# Reading a Nanobody's Grip on the RNase P Protein

The surface in question is a patch of greasy ground studded with positive charge. Phe14 and Val18 lie on a helix, Val25 and Val30 on neighbouring strands, and Leu87, Pro88 and Ala89 form a nonpolar stretch beside them. Arg23 and Arg85 stand among these residues, Arg98 sits toward one edge, and Ser49 and Ser51 mark another.

The target is the protein component of bacterial ribonuclease P, an enzyme that trims precursor tRNAs. The binder is a nanobody, a single antibody domain that makes contact mainly through three loops, CDR1 to CDR3. Structures and outcomes alike here are computed, not measured in a laboratory. Residues are numbered sequentially along each chain.

Target sequence: MLPKVHRLTNSEDFRRTVRSGQRSVTPTLVLHSAFDGGDDPARFGVTVSKSVGGSVVRHRVARQIRHGILDRLTDVPSGSRWVIRALPAAGAQASGDRASPGTDVQDGIELALRGTGR

Starting nanobody: QVQLVESGGGLVQAGGSLRLSCTASGRDFELIVMAWFRQAPGKEREFLATVMWETGSTYYMDSVKGRFTISRDKGKNTVYLQMDSLKPEDTAVYYCTALERFDVEYDYWGQGTQVTVSS

Each round below changes the best design so far, called the baseline.

## CDR1, CDR2 and the Leu87–Ala89 stretch

The first round combined p.Val33Trp+p.Tyr59Trp. In the starting design, CDR1's Val33 packed against the target's Leu87, while CDR2's Tyr59 packed on Ala89 and Arg98 and hydrogen-bonded to Arg98. Computed binding went down, so the baseline stayed put. The model gave no reliable picture of the new contacts, but two bulky tryptophans may simply have been too large for the space.

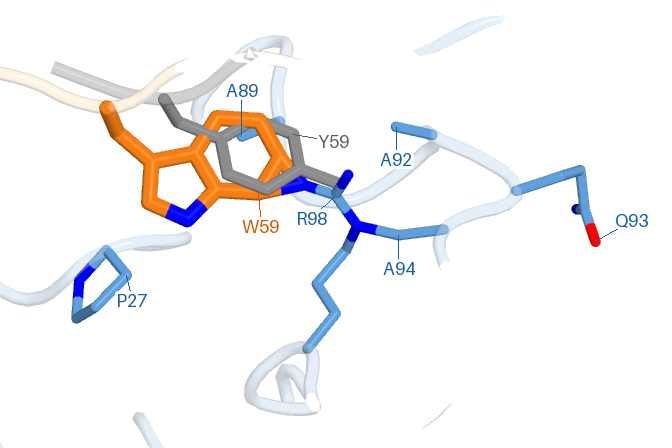
Binder mutation p.Tyr59Trp near the target's Pro27, Ala89 and Arg98, with the old side chain in gray, the new one in orange and the target in blue. These views use one predicted model apiece and draw its polar contacts as dashes; the description keeps to bonds found in a majority of the models.

The next round was p.Ala35Leu+p.Val104Glu. Ala35, in CDR1, rested on the target's Pro88; Val104, in CDR3, packed against Phe14, Val18 and Arg85. This pair also lowered computed binding and was set aside. Its contacts could not be modelled with confidence. Glutamate brings a charge to a spot where valine met two nonpolar residues, a likely cost, although the larger side chain at 35 may have contributed.

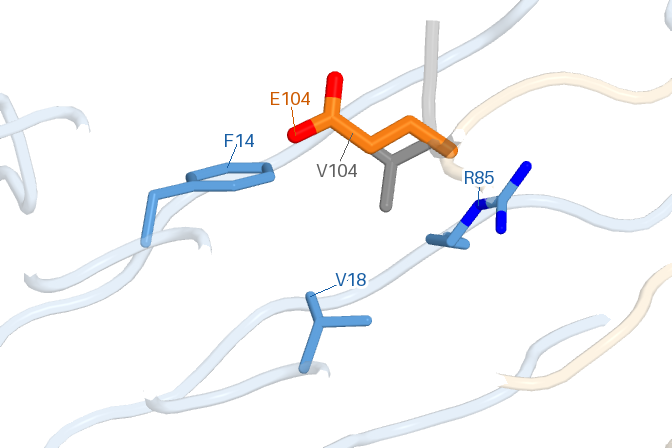
Binder mutation p.Val104Glu beside the target's Phe14, Val18 and Arg85.

## CDR3 between Arg23 and Arg85

Round three paired p.Arg101Glu+p.Glu105Asp, both in CDR3. The side chain of Arg101 hydrogen-bonded to the backbone of the target's Val18, Arg19 and Gly21, despite sitting close to the like-charged Arg23. Its own backbone hydrogen-bonded to Arg85. Glu105 had only a glancing contact with Thr47. Down went computed binding, and the baseline held. An acid near Arg23 sounds favorable on charge alone, and with no dependable pose, the contacts don't explain the drop.

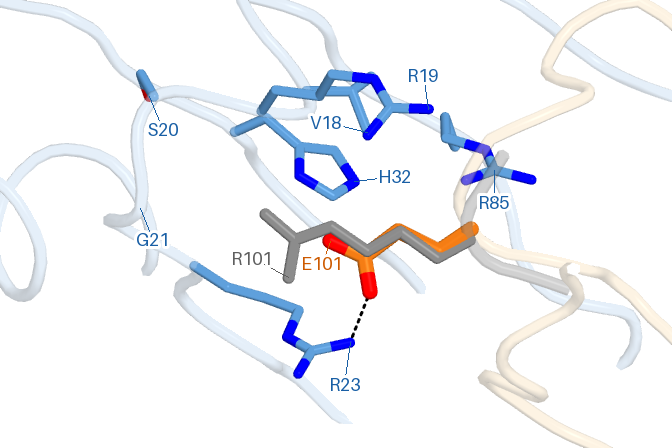
Binder mutation p.Arg101Glu near the target's Val18, Arg19, Gly21, Arg23 and Arg85.

Round four tested p.Glu100Pro+p.Val104Asp. Glu100 contributed a backbone hydrogen bond to the target's Arg85, and Val104 still had its packing against Phe14, Val18 and Arg85. Computed binding went down again, leaving the baseline unchanged. No trustworthy contacts emerged for the pair. Aspartate, like glutamate before it, puts a charge against nonpolar neighbors, which probably hurt, but proline's share can't be separated out.

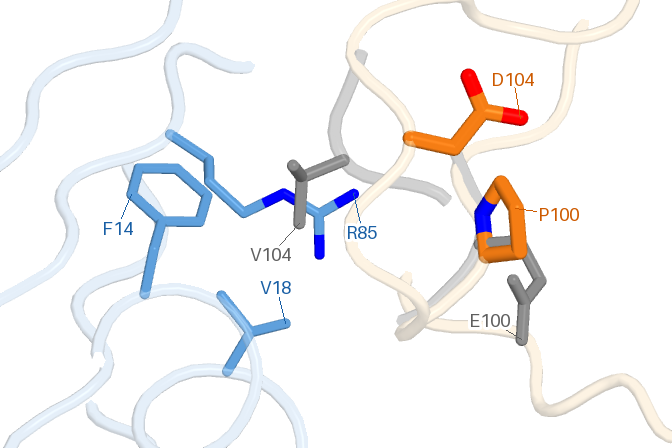
Binder mutations p.Glu100Pro and p.Val104Asp near the target's Phe14, Val18 and Arg85.

In round five came p.Arg101Tyr+p.Asp107Tyr. Arg101 had the contacts already described. Asp107, near the end of CDR3, hydrogen-bonded to the target's Ser49 and to the backbone of Ser51, and packed on Ser51. The baseline survived this round too, as computed binding fell. The new arrangement was not resolved with confidence; a large ring replacing small Asp107 may have crowded the serines.

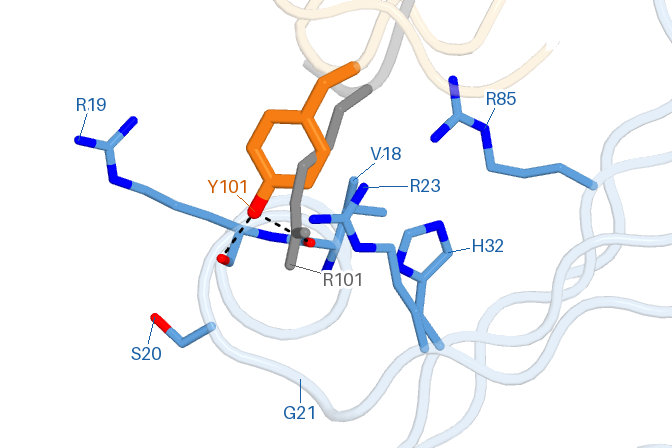
Binder mutation p.Arg101Tyr near the target's Val18, Arg19, Arg23 and Arg85.

## CDR1 and CDR3 around Arg23

Round six returned to p.Arg101Glu, this time with a CDR1 partner: p.Ile32Leu+p.Arg101Glu. Ile32 packed on the target's Arg23 and Val30, close to where Arg101 sat. Computed binding went up, and both mutations were carried forward. Glu101 now formed a salt bridge with Arg23, while Leu32 kept its packing on Val30. Opposite charges plausibly helped, yet the same glutamate had come with a loss beside p.Glu105Asp, so its value seems to depend on its company.

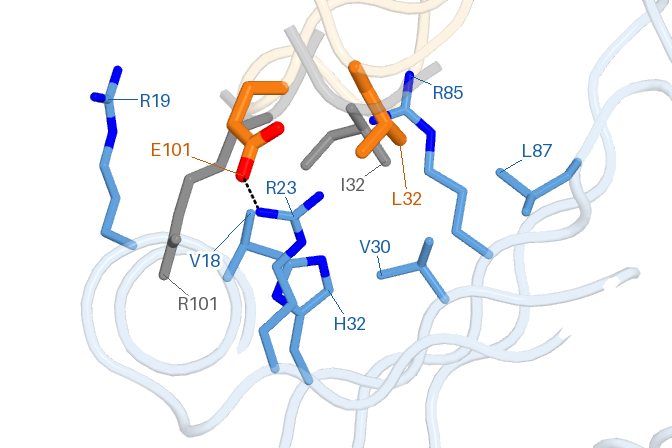
Binder mutations p.Ile32Leu and p.Arg101Glu around the target's Arg23, Val30 and Arg85.

Round seven made p.Leu32Phe+p.Asp107Glu. Leu32 lay on the target's Val30. Asp107 now packed on Ser49, Lys50 and Ser51 and hydrogen-bonded to the backbone of Ser51. Computed binding dropped sharply, and neither mutation was kept. The modelled contacts were too uncertain to read. Both new side chains are larger than the old ones, so crowding is a reasonable suspicion, though not one that can be pinned on either position.

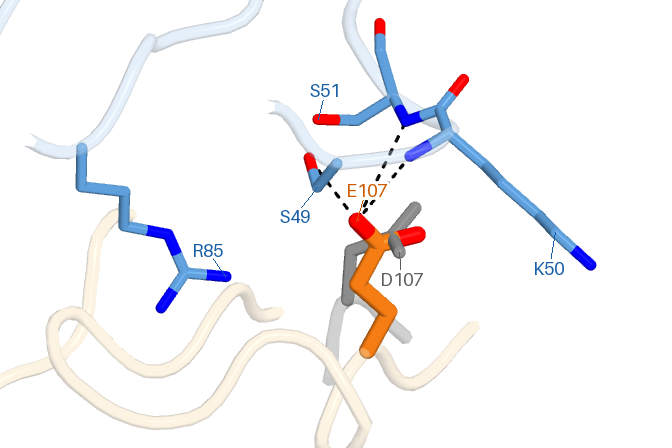
Binder mutation p.Asp107Glu near the target's Ser49, Lys50 and Ser51.

## Val104 and the serine edge

Round eight joined p.Val104Ala+p.Asp107Tyr. Val104 continued to pack on the target's Phe14, Val18 and Arg85, and Asp107 on the serine edge. The result was a large fall in computed binding, with the baseline retained. Nothing firm can be said about the new contacts. Alanine is nonpolar like valine but smaller, so it probably filled less of the space by Phe14 and Val18, while tyrosine added bulk at 107.

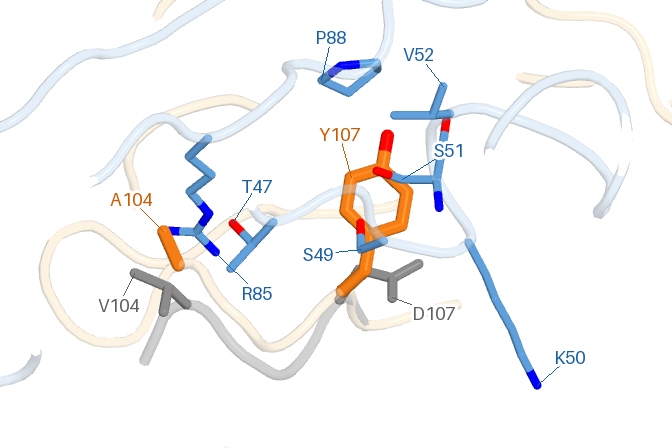
Binder mutations p.Val104Ala and p.Asp107Tyr, laid onto the earlier design's pose, near the target's Ser49, Ser51 and Arg85.

Round nine changed three positions: p.Val33Leu+p.Tyr59Ser+p.Asp107Leu. In the baseline, Val33 packed on the target's Pro88, Tyr59 on Ala89, and Asp107 on the Ser49–Ser51 stretch. Computed binding again went far down, and all three were dropped. The prediction offered no dependable pose. Leucine at 107 is bulkier than aspartate and cannot offer a polar group to the serines, one likely problem among three changes.

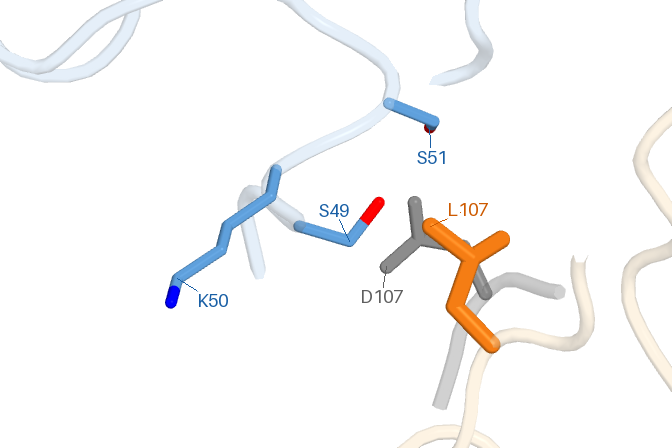
Binder mutation p.Asp107Leu near the target's Ser49, Lys50 and Ser51.

## Leu87, Pro88 and the Val18 helix

Round ten brought back p.Val33Leu in a different pairing, p.Val33Leu+p.Phe102Tyr. Val33 still sat on the target's Pro88, and CDR3's Phe102 packed on Val18 and Arg19. Up went computed binding, and the pair became part of the baseline. Leu33 reached both Leu87 and Pro88, as its larger side chain might allow, while Tyr102 kept both of the phenylalanine's contacts. Which of the two mattered more is unknown.

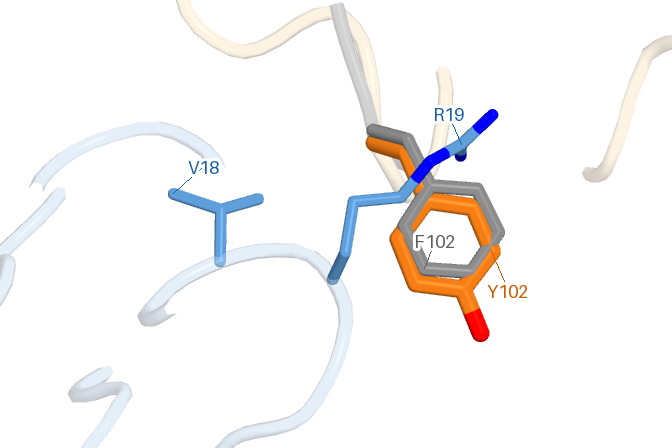
Binder mutation p.Phe102Tyr near the target's Val18 and Arg19.

Round eleven put p.Leu32Tyr+p.Tyr102Arg into that design. Leu32 packed on the target's Val30 and Arg85, and Tyr102 on Val18 and Arg19. Computed binding plunged, and the baseline went on without them. The new contacts remained unclear. An arginine at 102 would add positive charge near Arg19, a probable source of repulsion, but tyrosine at 32 could also have done harm.

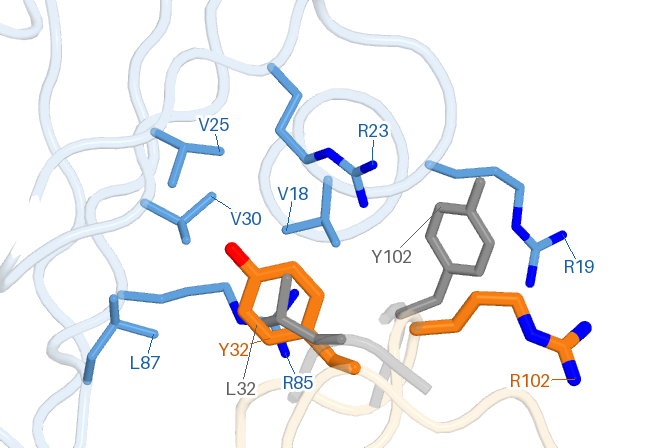
Binder mutations p.Leu32Tyr and p.Tyr102Arg near the target's Val18, Arg19, Val30 and Arg85.

## CDR2 over Val25 and Pro27

Round twelve was p.Met52Phe+p.Tyr106Thr. CDR2's Met52 only grazed the target's Arg23, Val25 and Leu87, and CDR3's Tyr106 just brushed Arg85. With both in place, computed binding rose, and they were carried forward. Phe52 packed properly on Val25 and Leu87, plausibly because its broad aromatic ring suits nonpolar neighbors. Thr106 made the same slight contact as the tyrosine had.

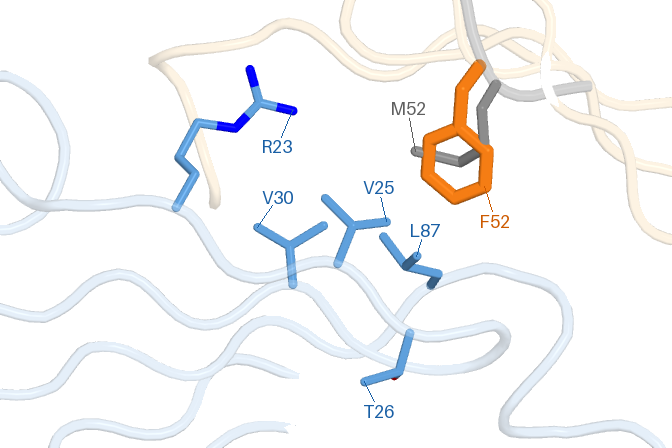
Binder mutation p.Met52Phe near the target's Val25 and Leu87.

Round thirteen combined p.Leu32Glu+p.Tyr59Ile+p.Glu101Arg. Leu32 packed on the target's Val30; Tyr59 on Pro27, Ala89 and Ala99; and Glu101 held the salt bridge with Arg23. Computed binding improved once more, and all three joined the baseline. Glu32 took over the salt bridge with Arg23 while still packing on Val30. Ile59 kept Pro27 and Ala89, and Arg101 packed on Arg23 despite the like charge. The acid at 32 may offset that repulsion.

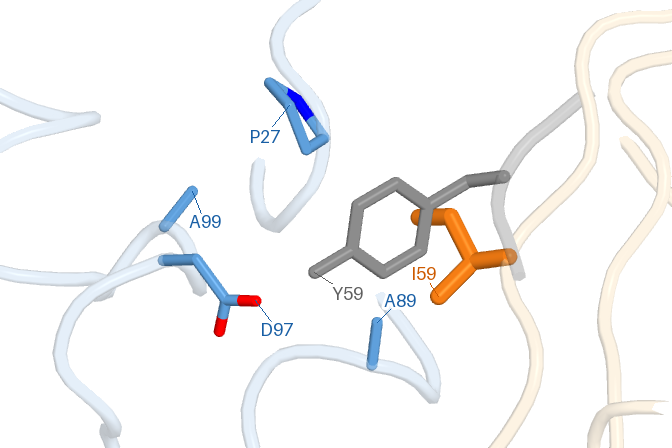
Binder mutation p.Tyr59Ile near the target's Pro27, Ala89 and Ala99.

Round fourteen tried p.Glu32Arg+p.Phe52Leu. Glu32 held its salt bridge with the target's Arg23, and Phe52 packed on Val25, Pro27 and Leu87. This time computed binding fell a long way, and the baseline was left alone. The pose was not reliable. Replacing an acid with a positive charge beside Arg23 likely creates repulsion, though the loss of the aromatic ring at 52 may matter too.

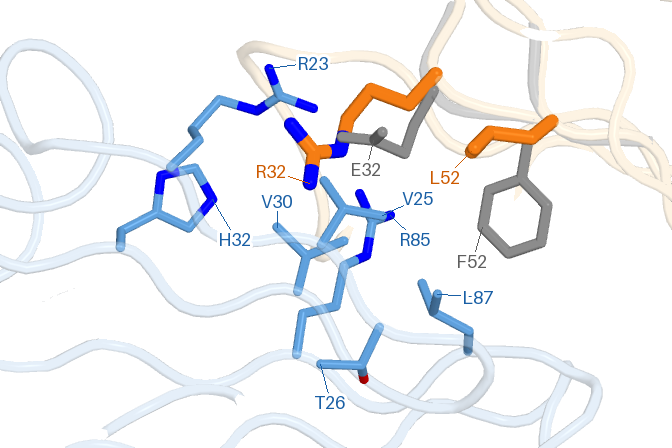
Binder mutations p.Glu32Arg and p.Phe52Leu, laid onto the earlier design's pose, near the target's Arg23, Val25, Val30 and Leu87.

## The end of CDR3 and the turn of CDR1

Round fifteen changed CDR3 alone, with p.Leu99Ile+p.Thr106Asn+p.Asp107Ser. Leu99 packed on the target's Arg85 and Leu87, and Thr106 made a backbone hydrogen bond to Arg85. Asp107 hydrogen-bonded to Ser49 and Ser51 and formed a salt bridge with Arg85. Computed binding was essentially unchanged, so the baseline stayed. Ile99 packed on Arg85 and Pro88, Asn106 kept the backbone bond, and Ser107 retained only packing on Ser51. Why losing Asp107's polar contacts cost so little is not clear from the contacts.

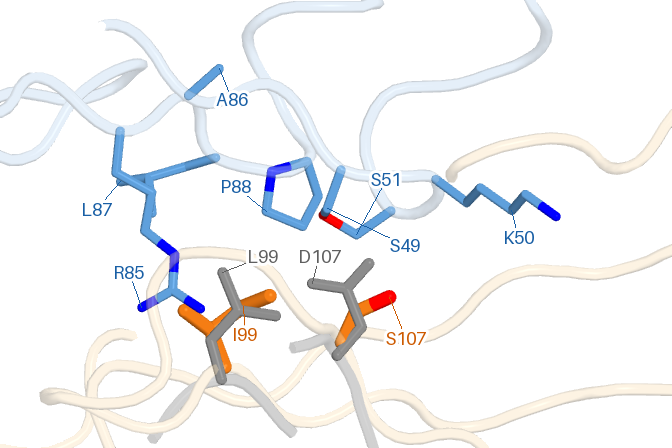
Binder mutations p.Leu99Ile and p.Asp107Ser near the target's Ser49, Ser51, Arg85, Leu87 and Pro88.

Round sixteen made p.Glu32Asn+p.Leu33Pro. Glu32 paired with the target's Arg23 and packed on Val30, while Leu33 packed on Leu87 and Pro88. Computed binding went far down, and neither mutation was adopted. No confident contacts replaced the old ones. Asparagine has no charge with which to answer Arg23, a probable loss, but proline at 33 may have been just as costly.

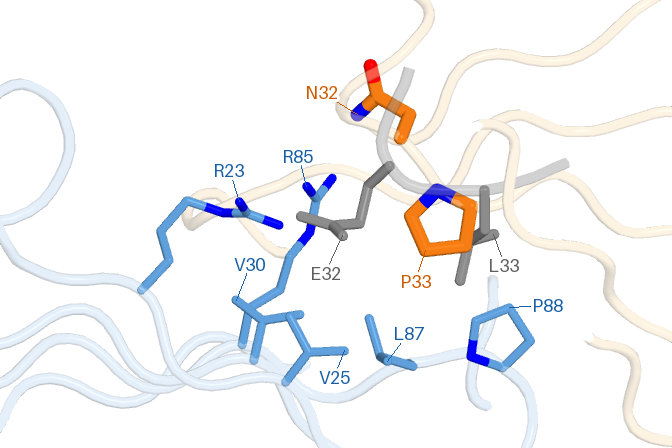
Binder mutations p.Glu32Asn and p.Leu33Pro, laid onto the earlier design's pose, near the target's Arg23, Val30, Leu87 and Pro88.

## The finished design

The best design is the one reached in round thirteen. It differs from the start by p.Ile32Glu+p.Val33Leu+p.Met52Phe+p.Tyr59Ile+p.Phe102Tyr+p.Tyr106Thr; position 101 is arginine again. Its computed binding is far above that of the starting design.

Final nanobody: QVQLVESGGGLVQAGGSLRLSCTASGRDFELELMAWFRQAPGKEREFLATVFWETGSTIYMDSVKGRFTISRDKGKNTVYLQMDSLKPEDTAVYYCTALERYDVETDYWGQGTQVTVSS

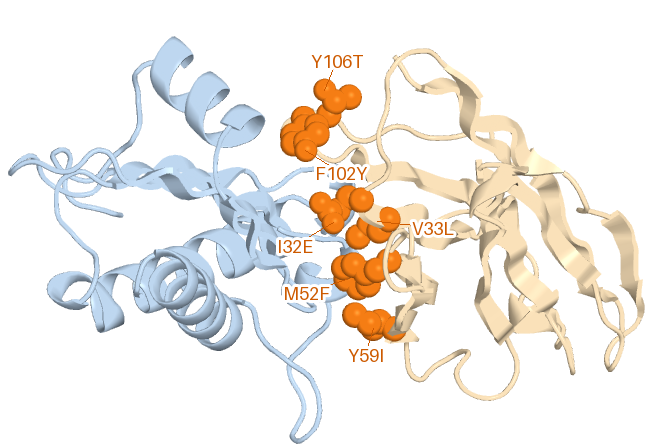
The whole final complex, with the target in pale blue, the binder in pale orange and the side chains that differ from the start as orange spheres.

## What this surface wants from a binder

The predictions favor nonpolar side chains where the target is nonpolar. Position 104 looks best as valine against Phe14 and Val18: glutamate, aspartate and alanine all came with losses, each alongside another mutation. Phenylalanine at 52 and leucine at 33 appear in the best design, although leucine at 33 also featured in a losing trio. At 59, isoleucine fared well in company, while tryptophan and serine did not.

Around Arg23, an acid is favored, provided its neighbors suit it. Glutamate at 32 can supply the charge, leaving arginine acceptable at 101. Arginine, asparagine, phenylalanine and tyrosine at 32 all accompanied large losses. At 102, an aromatic residue seems preferable to another positive charge near Arg19.

Beside Ser49 and Ser51, position 107 seems to want something small and polar. Aspartate served throughout and serine held level, whereas tyrosine, glutamate and leucine appeared only in losing rounds. Because every round changed at least two positions, these remain leanings rather than rules, and whether the final design truly binds is unknown.